The target was hydroxymyristoyl-ACP dehydratase from a gammaproteobacterium.

Target sequence: MNNLPIELTAPIIVPRDHPSLADHFPSRPVAPGALVLDLMISAYLARFPQKKLVEIVVAKFLQPVAPAVVYTLTVSKGKNGSLVFKLLDANNHLLLTAAMRFEPR

Starting nanobody, numbered sequentially: EVQLVESGGGLVQAGGSLGLSCSASGLSVSNRTMGWYRQAPGKQREFVARIRILGGTYYADTVKGRFTISRDNAKNTVYLQMNSLKPEDTAVYYCSSSTYLSPTYWGQGTLVTVSS

Predicted starting complex, target first:
């Protein structure tokens, strides 16, 4: 059996009400990559609170991520004990992929 | 059991400074979004500051430029440095831990009173 099981599927939304964006002028049409990674890691650790992030092995930012849009996170097993994080839009287009390692706390 | 314990609250004159601490047990502050919220008498609890797992910091507009959130992972502690305090900052301040978008653990709070 060569399938690596999906360990998590979760919605991801970058909040529009970021404190730096509180005025009437939109200051960022695209979410910062580090914020998007942080939200994905947070969603994983919410489901698996006994885990600890050890390493972000690679992150590829393929398409811009907009605030206030709902995307789909999937997390599956990858090679060498890492997990593959993918962020997908409603049309299943890949916006971000990352390989990360977690260990027990 | 998760426990968040705030300290450092007290009475301070307008224009003064005060540092709050939040000691955590039963969770690691490096693995969670940590935050501060406050509640003035008769008002709803409101967001003050947040520090995310990868270190990004975020502030309510009413405190931006005056307050700084930080953490010390070795001490498992989150801090809120409050400068240029105003009477409107008077509130009970709560430390929080969030799993994703919403706080799931709260401390008991520490009272900050800013006199004019």
């Amino acid at each position: 059996m060569n399938n690596l099981p999906i360990e998590l599927t979760a919605p991801i939304i970058v909040p529009r009400d970021h404190p730096s964006l509180a005025d009437h002028f939109p200051s960022r049409p695209v979410a910062p990559g580090a914020l998007v990674l942080d939200l994905m890691i947070s969603a994983y650790l919410a489901r698996f609170p006994q885990k600890k992030l050890v390493e972000i092995v690679v992150a590829k930012f393929l398409q811009p991520v907009a605030p206030a849009v709902v995307y789909t996170l999937t997390v599956s097993k990858g090679k060498n004990g890492s997990l593959v994080f993918k962020l997908l839009d409603a049309n299943n287009h890949l916006l971000l992929t990352a390989a990360m390692r977690f260990e027990p706390r | 059991e998760v426990q968040l314990v705030e300290s450092g609250g007290g009475l301070v004159q307008a224009g003064g400074s005060l540092g709050l601490s939040c000691s955590a047990s039963g969770l690691s502050v490096s693995n969670r979004t940590m935050g501060w919220y406050r509640q003035a008498p008769g008002k709803q609890r409101e967001f003050v500051a947040r520090i995310r797992i990868l270190g990004g910091t975020y502030y309510a507009d009413t405190v931006k430029g005056r307050f700084t959130i930080s953490r010390d992972n070795a001490k498992n502690t989150v801090y809120l440095q409050m400068n240029s305090l105003k009477p409107e900052d008077t509130a009970v301040y709560y430390c929080s831990s969030s799993t994703y978008l919403s706080p799931t653990y709260w401390g008991q709070g520490t009272l900050v009173t800013v006199s004019s």

All structures and binding effects described here were computed, not observed.

## Mutant 1: Arg52Tyr + Tyr58Leu

In the binder's CDR2, Arg52 lay against the target's Leu35 and Asp38, while Tyr58 had no steady partner. Predicted affinity declined from the baseline, the starting design. No reliable pose emerged, and losing a positive charge beside Asp38 may have been costly in this setting.

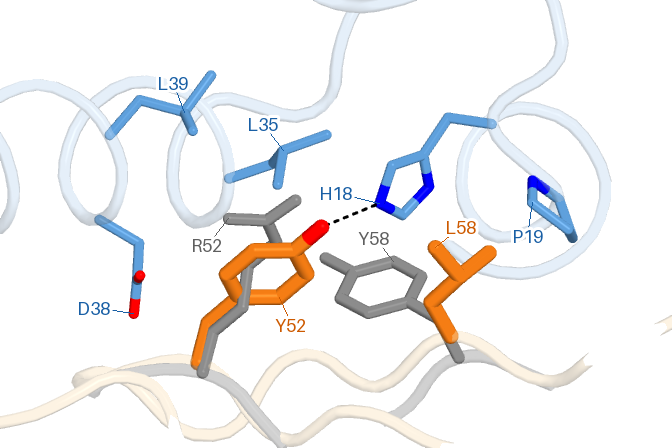
Arg52Tyr + Tyr58Leu near target Pro19, Leu35 and Asp38, with old side chains gray, new ones orange and target residues blue. These views use one predicted model apiece and draw its polar contacts as dashes; the text counts only contacts that most of the models share.

## Mutant 2: Asn31Lys + Tyr58Pro

Asn31 in CDR1 touched the target's Leu45 and Lys52 and hydrogen-bonded to its Lys51 backbone; Tyr58 was unengaged. The pair likely disfavored complex formation and left the pose uncertain. Lysine may have been repelled by the target's lysines, or proline may have distorted the binder's backbone.

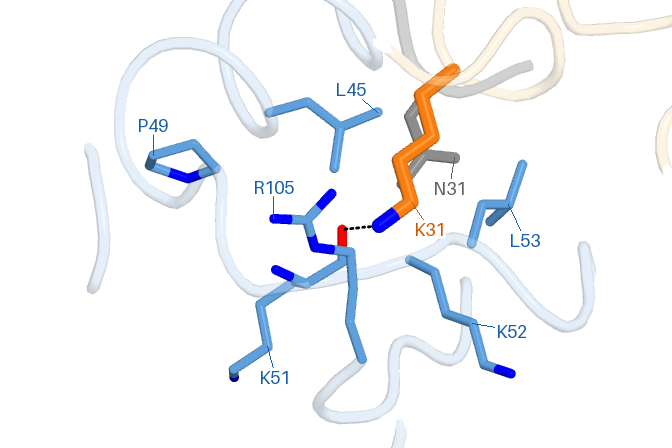
Asn31Lys near target Leu45, Lys51 and Lys52.

## Mutant 3: Arg50Tyr + Leu54Ala + Ser102Gly

Of these residues, only Leu54 in CDR2 held steady contacts, with the target's Leu37, Ile41 and Ile56. The mutations were predicted to make the binder far more potent, and this became the baseline.

Tyr50 met the target's His18, Ala54 only grazed the surface, and Gly102 remained unengaged. The binder's Arg52 and Ile53 reached the target's Ala34 and Leu45, respectively, while its Asn31 traded Lys52 for a hydrogen bond to the Pro49 backbone. A new aromatic contact and less bulk may have reseated CDR2, though no mutation was isolated.

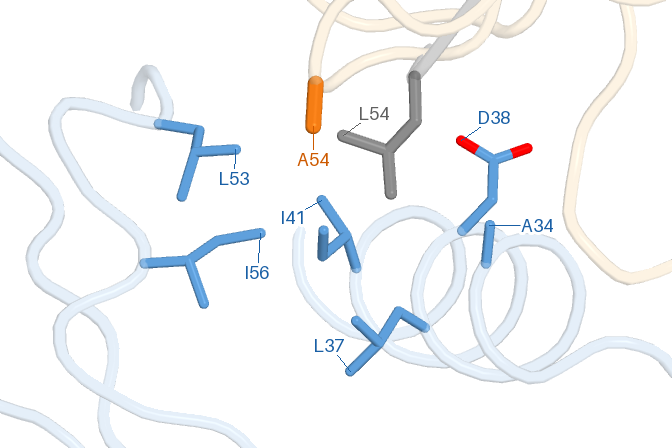
Leu54Ala near target Leu37, Ile41 and Ile56.

## Mutant 4: Ser28Thr + Tyr100Arg

Ser28 in CDR1 brushed the target's Arg105. Tyr100 in CDR3 rested on the target's Leu39, Ser42 and Ala43, its backbone hydrogen-bonding to Ser42. Predicted binding was sharply down, with no dependable pose. Arginine probably suited this largely nonpolar helix face poorly.

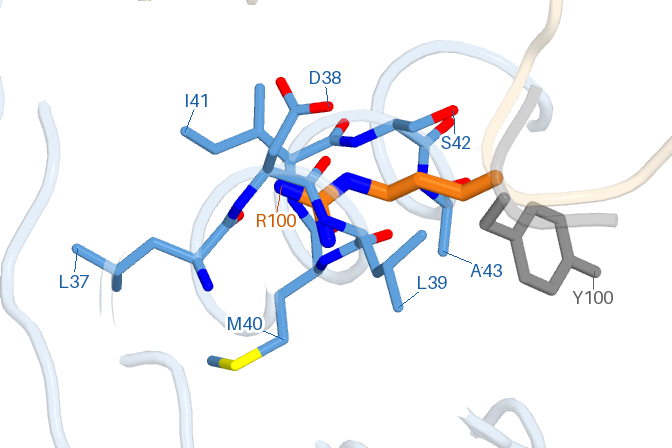
Tyr100Arg, overlaid on the baseline pose, near target Leu39, Ser42 and Ala43.

## Mutant 5: Tyr50Arg + Leu101Pro

Tyr50 leaned on the target's His18, while Leu101 in CDR3 had no lasting contact. Computed affinity fell far below the baseline, and the binder could not be placed confidently. Restoring arginine removed an aromatic partner for His18, but proline could also have bent CDR3.

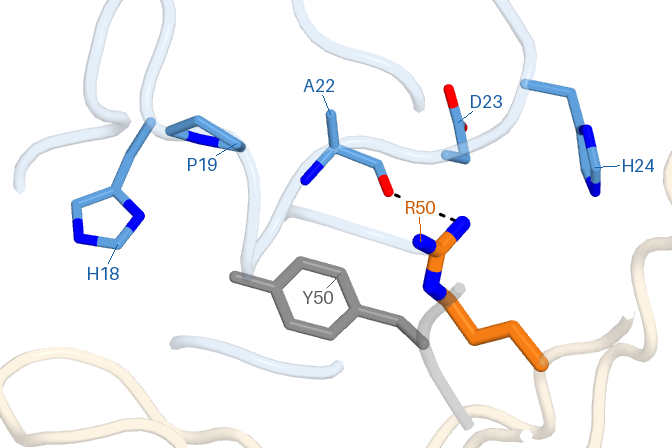
Tyr50Arg near target His18, Pro19 and Asp23.

## Mutant 6: Ser28Ala + Asn31Asp + Tyr100Pro

Ser28 skimmed the target's Arg105, Asn31 bonded to its Pro49 and Lys51 backbones, and Tyr100 covered the helix around its Ser42. The combination likely disfavored complex formation strongly, and no pose was established. Aspartate cannot donate asparagine's hydrogen bonds, and proline offers little of tyrosine's surface; either could have mattered.

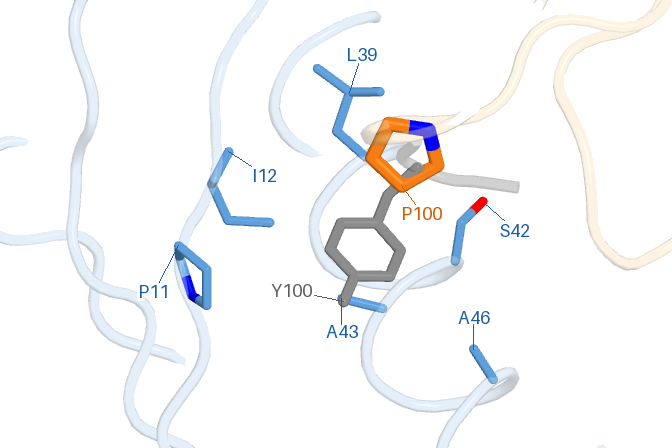
Tyr100Pro near target Leu39, Ser42 and Ala43.

## Mutant 7: Thr33Asp + Tyr58Gly + Tyr100Asp

Thr33 in CDR1 hydrogen-bonded to the target's Asp38. Tyr58 now touched the target's Pro19 and Ser20, bonding to the Pro19 backbone, and Tyr100 lay on the helix. The mutant was predicted to be much less potent and lacked a credible pose. Two new carboxylates near Asp38 plausibly caused repulsion, compounding the loss of two rings.

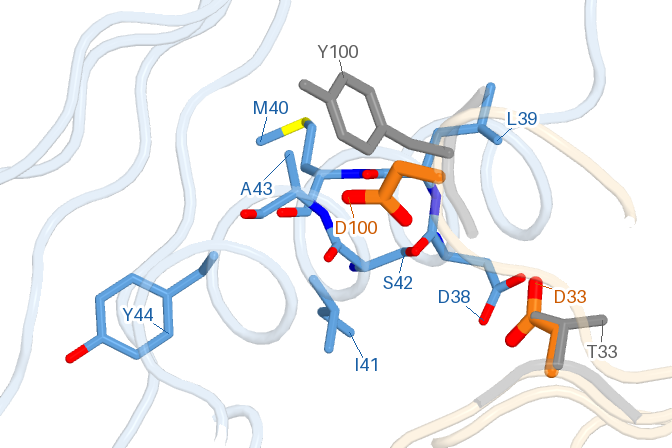
Thr33Asp + Tyr100Asp, overlaid on the baseline pose, near target Asp38, Leu39 and Ser42.

## Mutant 8: Tyr58Asn + Tyr100Phe

These tyrosines met the target's Pro19 loop and Leu39 helix, respectively. The call for binding was steeply down, and the modelled pose was unreliable. Phenylalanine kept the ring, so the missing hydroxyl or the smaller, polar Asn58 may have been responsible.

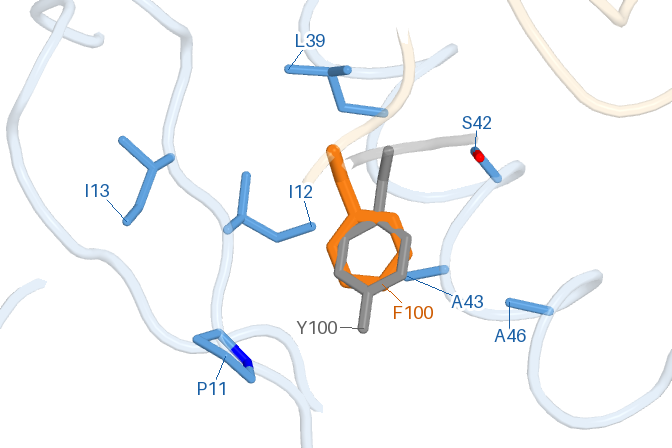
Tyr100Phe near target Pro11, Ile13 and Leu39.

## Mutant 9: Ser30Asp + Tyr100Ile

Ser30 in CDR1 had no regular partner, whereas Tyr100 spanned the target's Leu39, Ser42 and Ala43. Predicted affinity dropped far from the baseline, without a settled pose. Branched isoleucine may have fitted worse than a flat ring, although the added charge could have contributed.

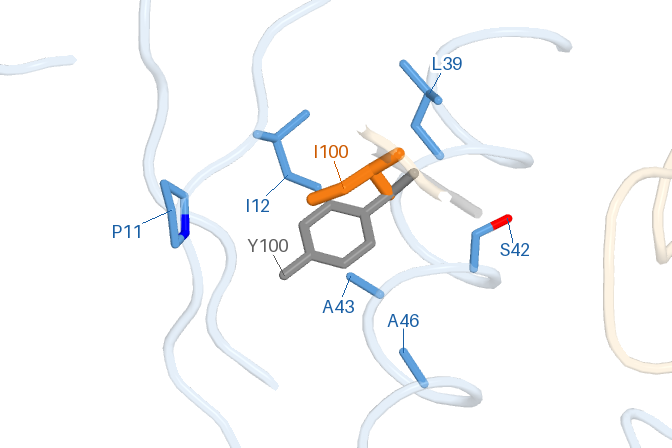
Tyr100Ile near target Leu39, Ser42 and Ala43.

## Mutant 10: Tyr58Val + Tyr100Val

Tyr58 contacted the target's Pro19 and Ser20, and Tyr100 its helix. The two valines likely weighed heavily against complex formation, and the binder's position was unresolved. Shrinking both side chains presumably left too little surface to pack.

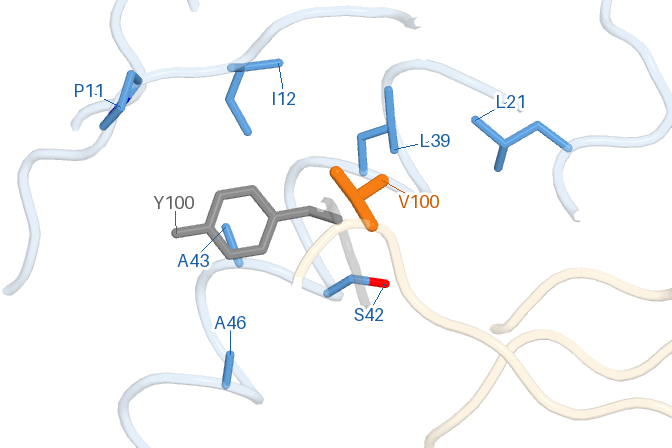
Tyr100Val near target Ile12, Leu39 and Ala43.

## Mutant 11: Tyr58Leu + Tyr100Leu

The same tyrosines, on the target's loop and helix, became leucines. Modelling suggested a far less potent binder with no trustworthy pose. Hydrophobicity alone apparently could not replace tyrosine at one or both positions.

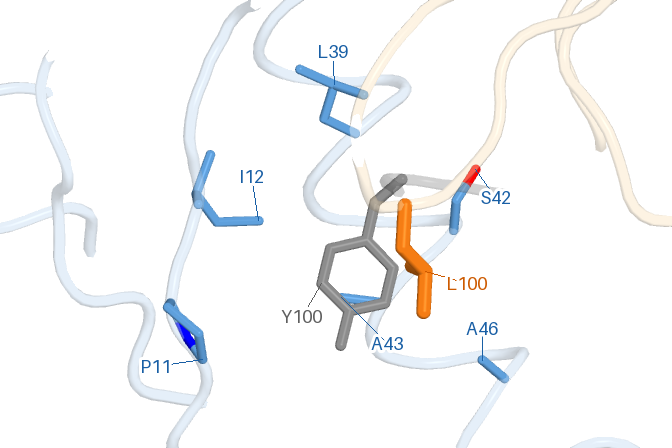
Tyr100Leu near target Ile12, Leu39 and Ser42.

## Mutant 12: Arg52Tyr + Ile53Leu + Tyr100Ala

Arg52 touched the target's Ala34 and Asp38. Ile53 bonded through its backbone to Asp38 and nestled against the target's Ile41, Ser42 and Leu45, while Tyr100 covered Leu39 and Ala43. Expected binding was far down, and no clear pose remained. Alanine removed most of Tyr100's surface, which may have masked the effects of the CDR2 mutations.

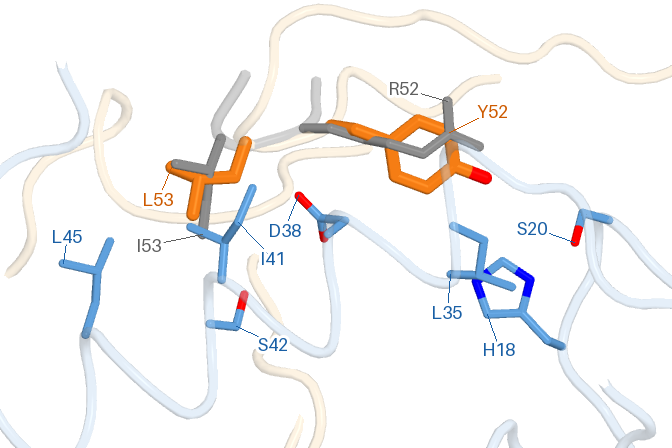
Arg52Tyr + Ile53Leu near target Asp38, Ile41 and Leu45.

## Mutant 13: Tyr50Trp + Tyr58Gly + Tyr100Trp

The three tyrosines touched the target's His18, Pro19 and Leu39, respectively. Computed affinity showed a large decline from the baseline, with the pose in doubt. The tryptophans may have been too bulky, and glycine left no side chain for Pro19.

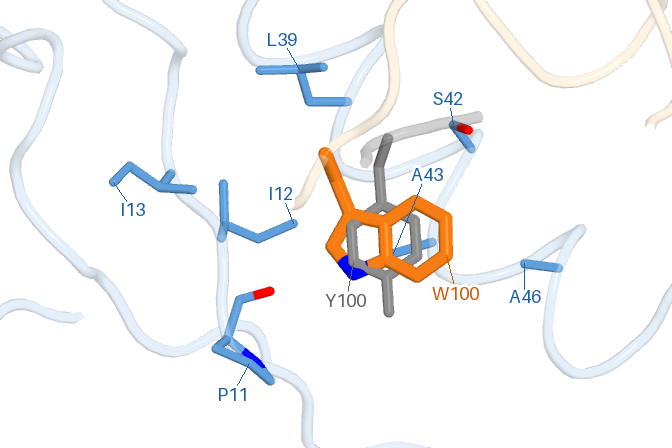
Tyr100Trp near target Ile12, Leu39 and Ala43.

## Mutant 14: Arg52Tyr + Tyr58Leu

In the baseline from mutant 3, Arg52 lay on the target's Ala34 and Asp38, and Tyr58 on its Pro19 and Ser20. The pair likely favored complex formation strongly and was carried forward.

Tyr52 and Leu58 kept those packing partners, though the hydrogen bond to Pro19 disappeared, so the contacts did not explain the gain. The same pair had lowered predicted binding in mutant 1, suggesting that it depended on Tyr50, Ala54 or Gly102 in the binder.

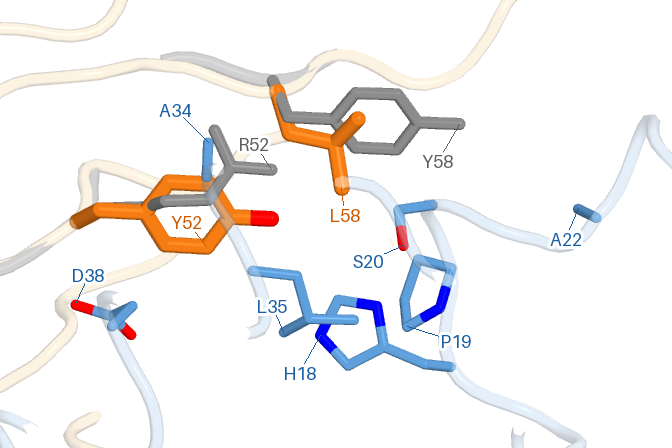
Arg52Tyr + Tyr58Leu near target Pro19, Ser20, Ala34 and Asp38.

## Mutant 15: Tyr50Ile + Leu58Gly

Tyr50 packed against the target's His18 and Pro19, and Leu58 against its Pro19 and Ser20. The mutant was predicted to be less potent than the baseline.

Ile50 merely grazed His18 and Ser20, and Gly58 lost contact. The binder's Tyr52 gained Leu35 and a hydrogen bond to Ser20, while its Tyr100 exchanged the Ser42 bond for one to the target's Pro11 backbone. These additions apparently could not offset uncovering the loop.

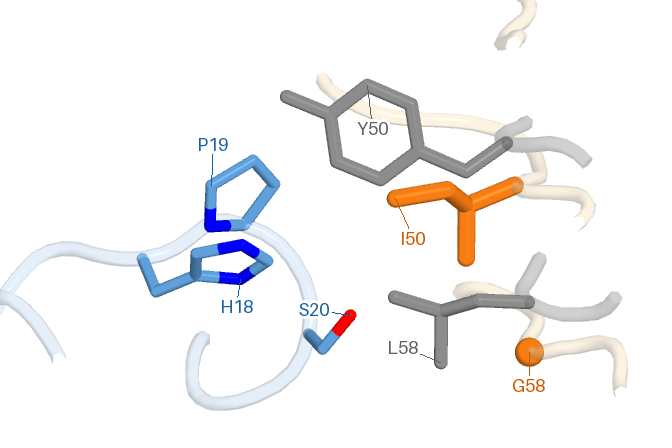
Tyr50Ile + Leu58Gly near target His18, Pro19 and Ser20.

## Mutant 16: Arg32Asn + Leu58Val

Arg32 in CDR1 had no steady contact; Leu58 touched the target's Pro19 and Ser20. Predicted binding was up, making this the baseline.

Asn32 remained unengaged, and Val58 touched only Ser20. The binder's Tyr52 and Tyr100 gained the same contacts as in mutant 15, but here Tyr50 and the bond to Ser42 survived. Valine may have given Tyr52 room while still covering the loop, though Asn32 could have helped indirectly.

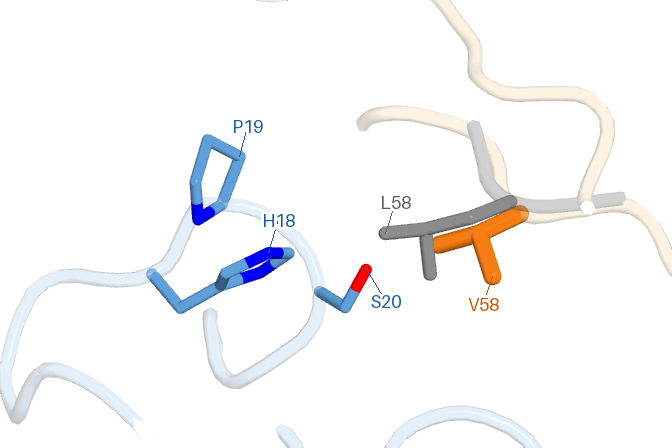
Leu58Val near target His18, Pro19 and Ser20.

## Mutant 17: Tyr50Lys + Tyr100Asp

Tyr50 covered the target's His18 and Pro19. Tyr100 now bridged the target's helix and Ile12 strand, hydrogen-bonding to the Pro11 and Ile13 backbones. Modelled affinity sank far below the baseline, leaving no convincing pose. Charged side chains were probably poor substitutes on these packing surfaces.

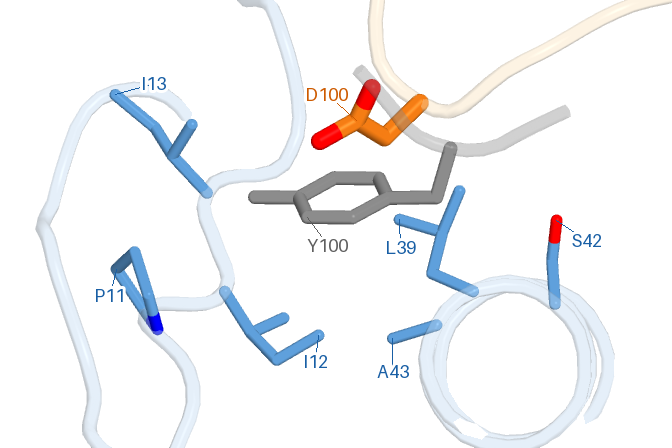
Tyr100Asp, overlaid on the baseline pose, near target Pro11, Ile13 and Leu39.

## Mutant 18: Tyr52Phe + Ala54Leu

Tyr52 hydrogen-bonded to the target's Ser20 and lay on its Ala34, Leu35 and Asp38; Ala54 lightly touched the area around its Ile41 and Ile56. The pair likely disfavored complex formation.

Phe52 lost Ser20 and Ala34 but met His18. Leu54 packed against Ile41 and Ile56, its backbone bonding to Asp38. The binder's Ile53 gained packing with Asp38 but lost Leu45, and its Tyr100 lost the Pro11 bond. The missing hydroxyl, or displacement by leucine, may have outweighed the added packing.

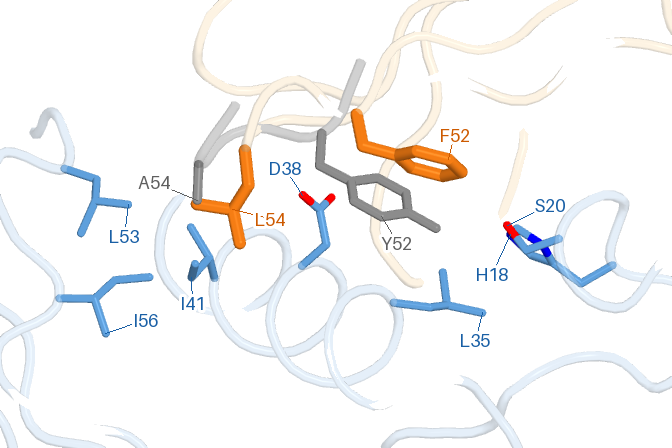
Tyr52Phe + Ala54Leu near target Ser20, Asp38, Ile41 and Ile56.

## What the predictions favored

Mutant 16 was the best design, with a confidently modelled interface and far stronger predicted binding than the start. It carried Arg32Asn + Arg50Tyr + Arg52Tyr + Leu54Ala + Tyr58Val + Ser102Gly.

Final sequence: EVQLVESGGGLVQAGGSLGLSCSASGLSVSNNTMGWYRQAPGKQREFVAYIYIAGGTVYADTVKGRFTISRDNAKNTVYLQMNSLKPEDTAVYYCSSSTYLGPTYWGQGTLVTVSS

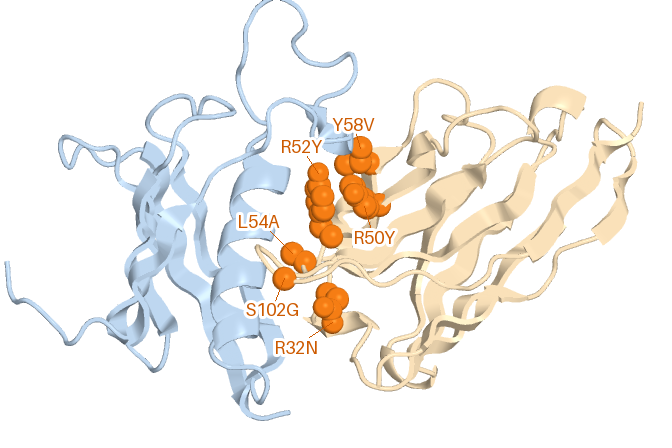
The final complex, with the target pale blue, the binder pale orange and the mutated side chains as orange spheres.

The predictions favored three binder tyrosines: Tyr100 between the target's Leu39 helix and Ile12 strand, Tyr50 over its His18 and Pro19, and, in the later background, Tyr52 linking its Ser20 to the helix. Small Ala54 and compact, nonpolar Val58 accompanied them. The binder's Asn31 and Thr33 supplied hydrogen bonds to the target's Lys51 backbone and Asp38, while its Phe47, Ile53 and Thr99 packed against Pro19, Ile41 and Ala46, respectively. The binder's Asp61 remained near the target's Asp23, an untested like-charge pairing.

The predictions argued against replacing Tyr100 or Tyr50, putting charges at binder positions 31 and 33, leaving glycine or proline at 58, and enlarging 54 while removing the hydroxyl at 52. Because every mutant combined mutations, these preferences remained inferences about individual positions.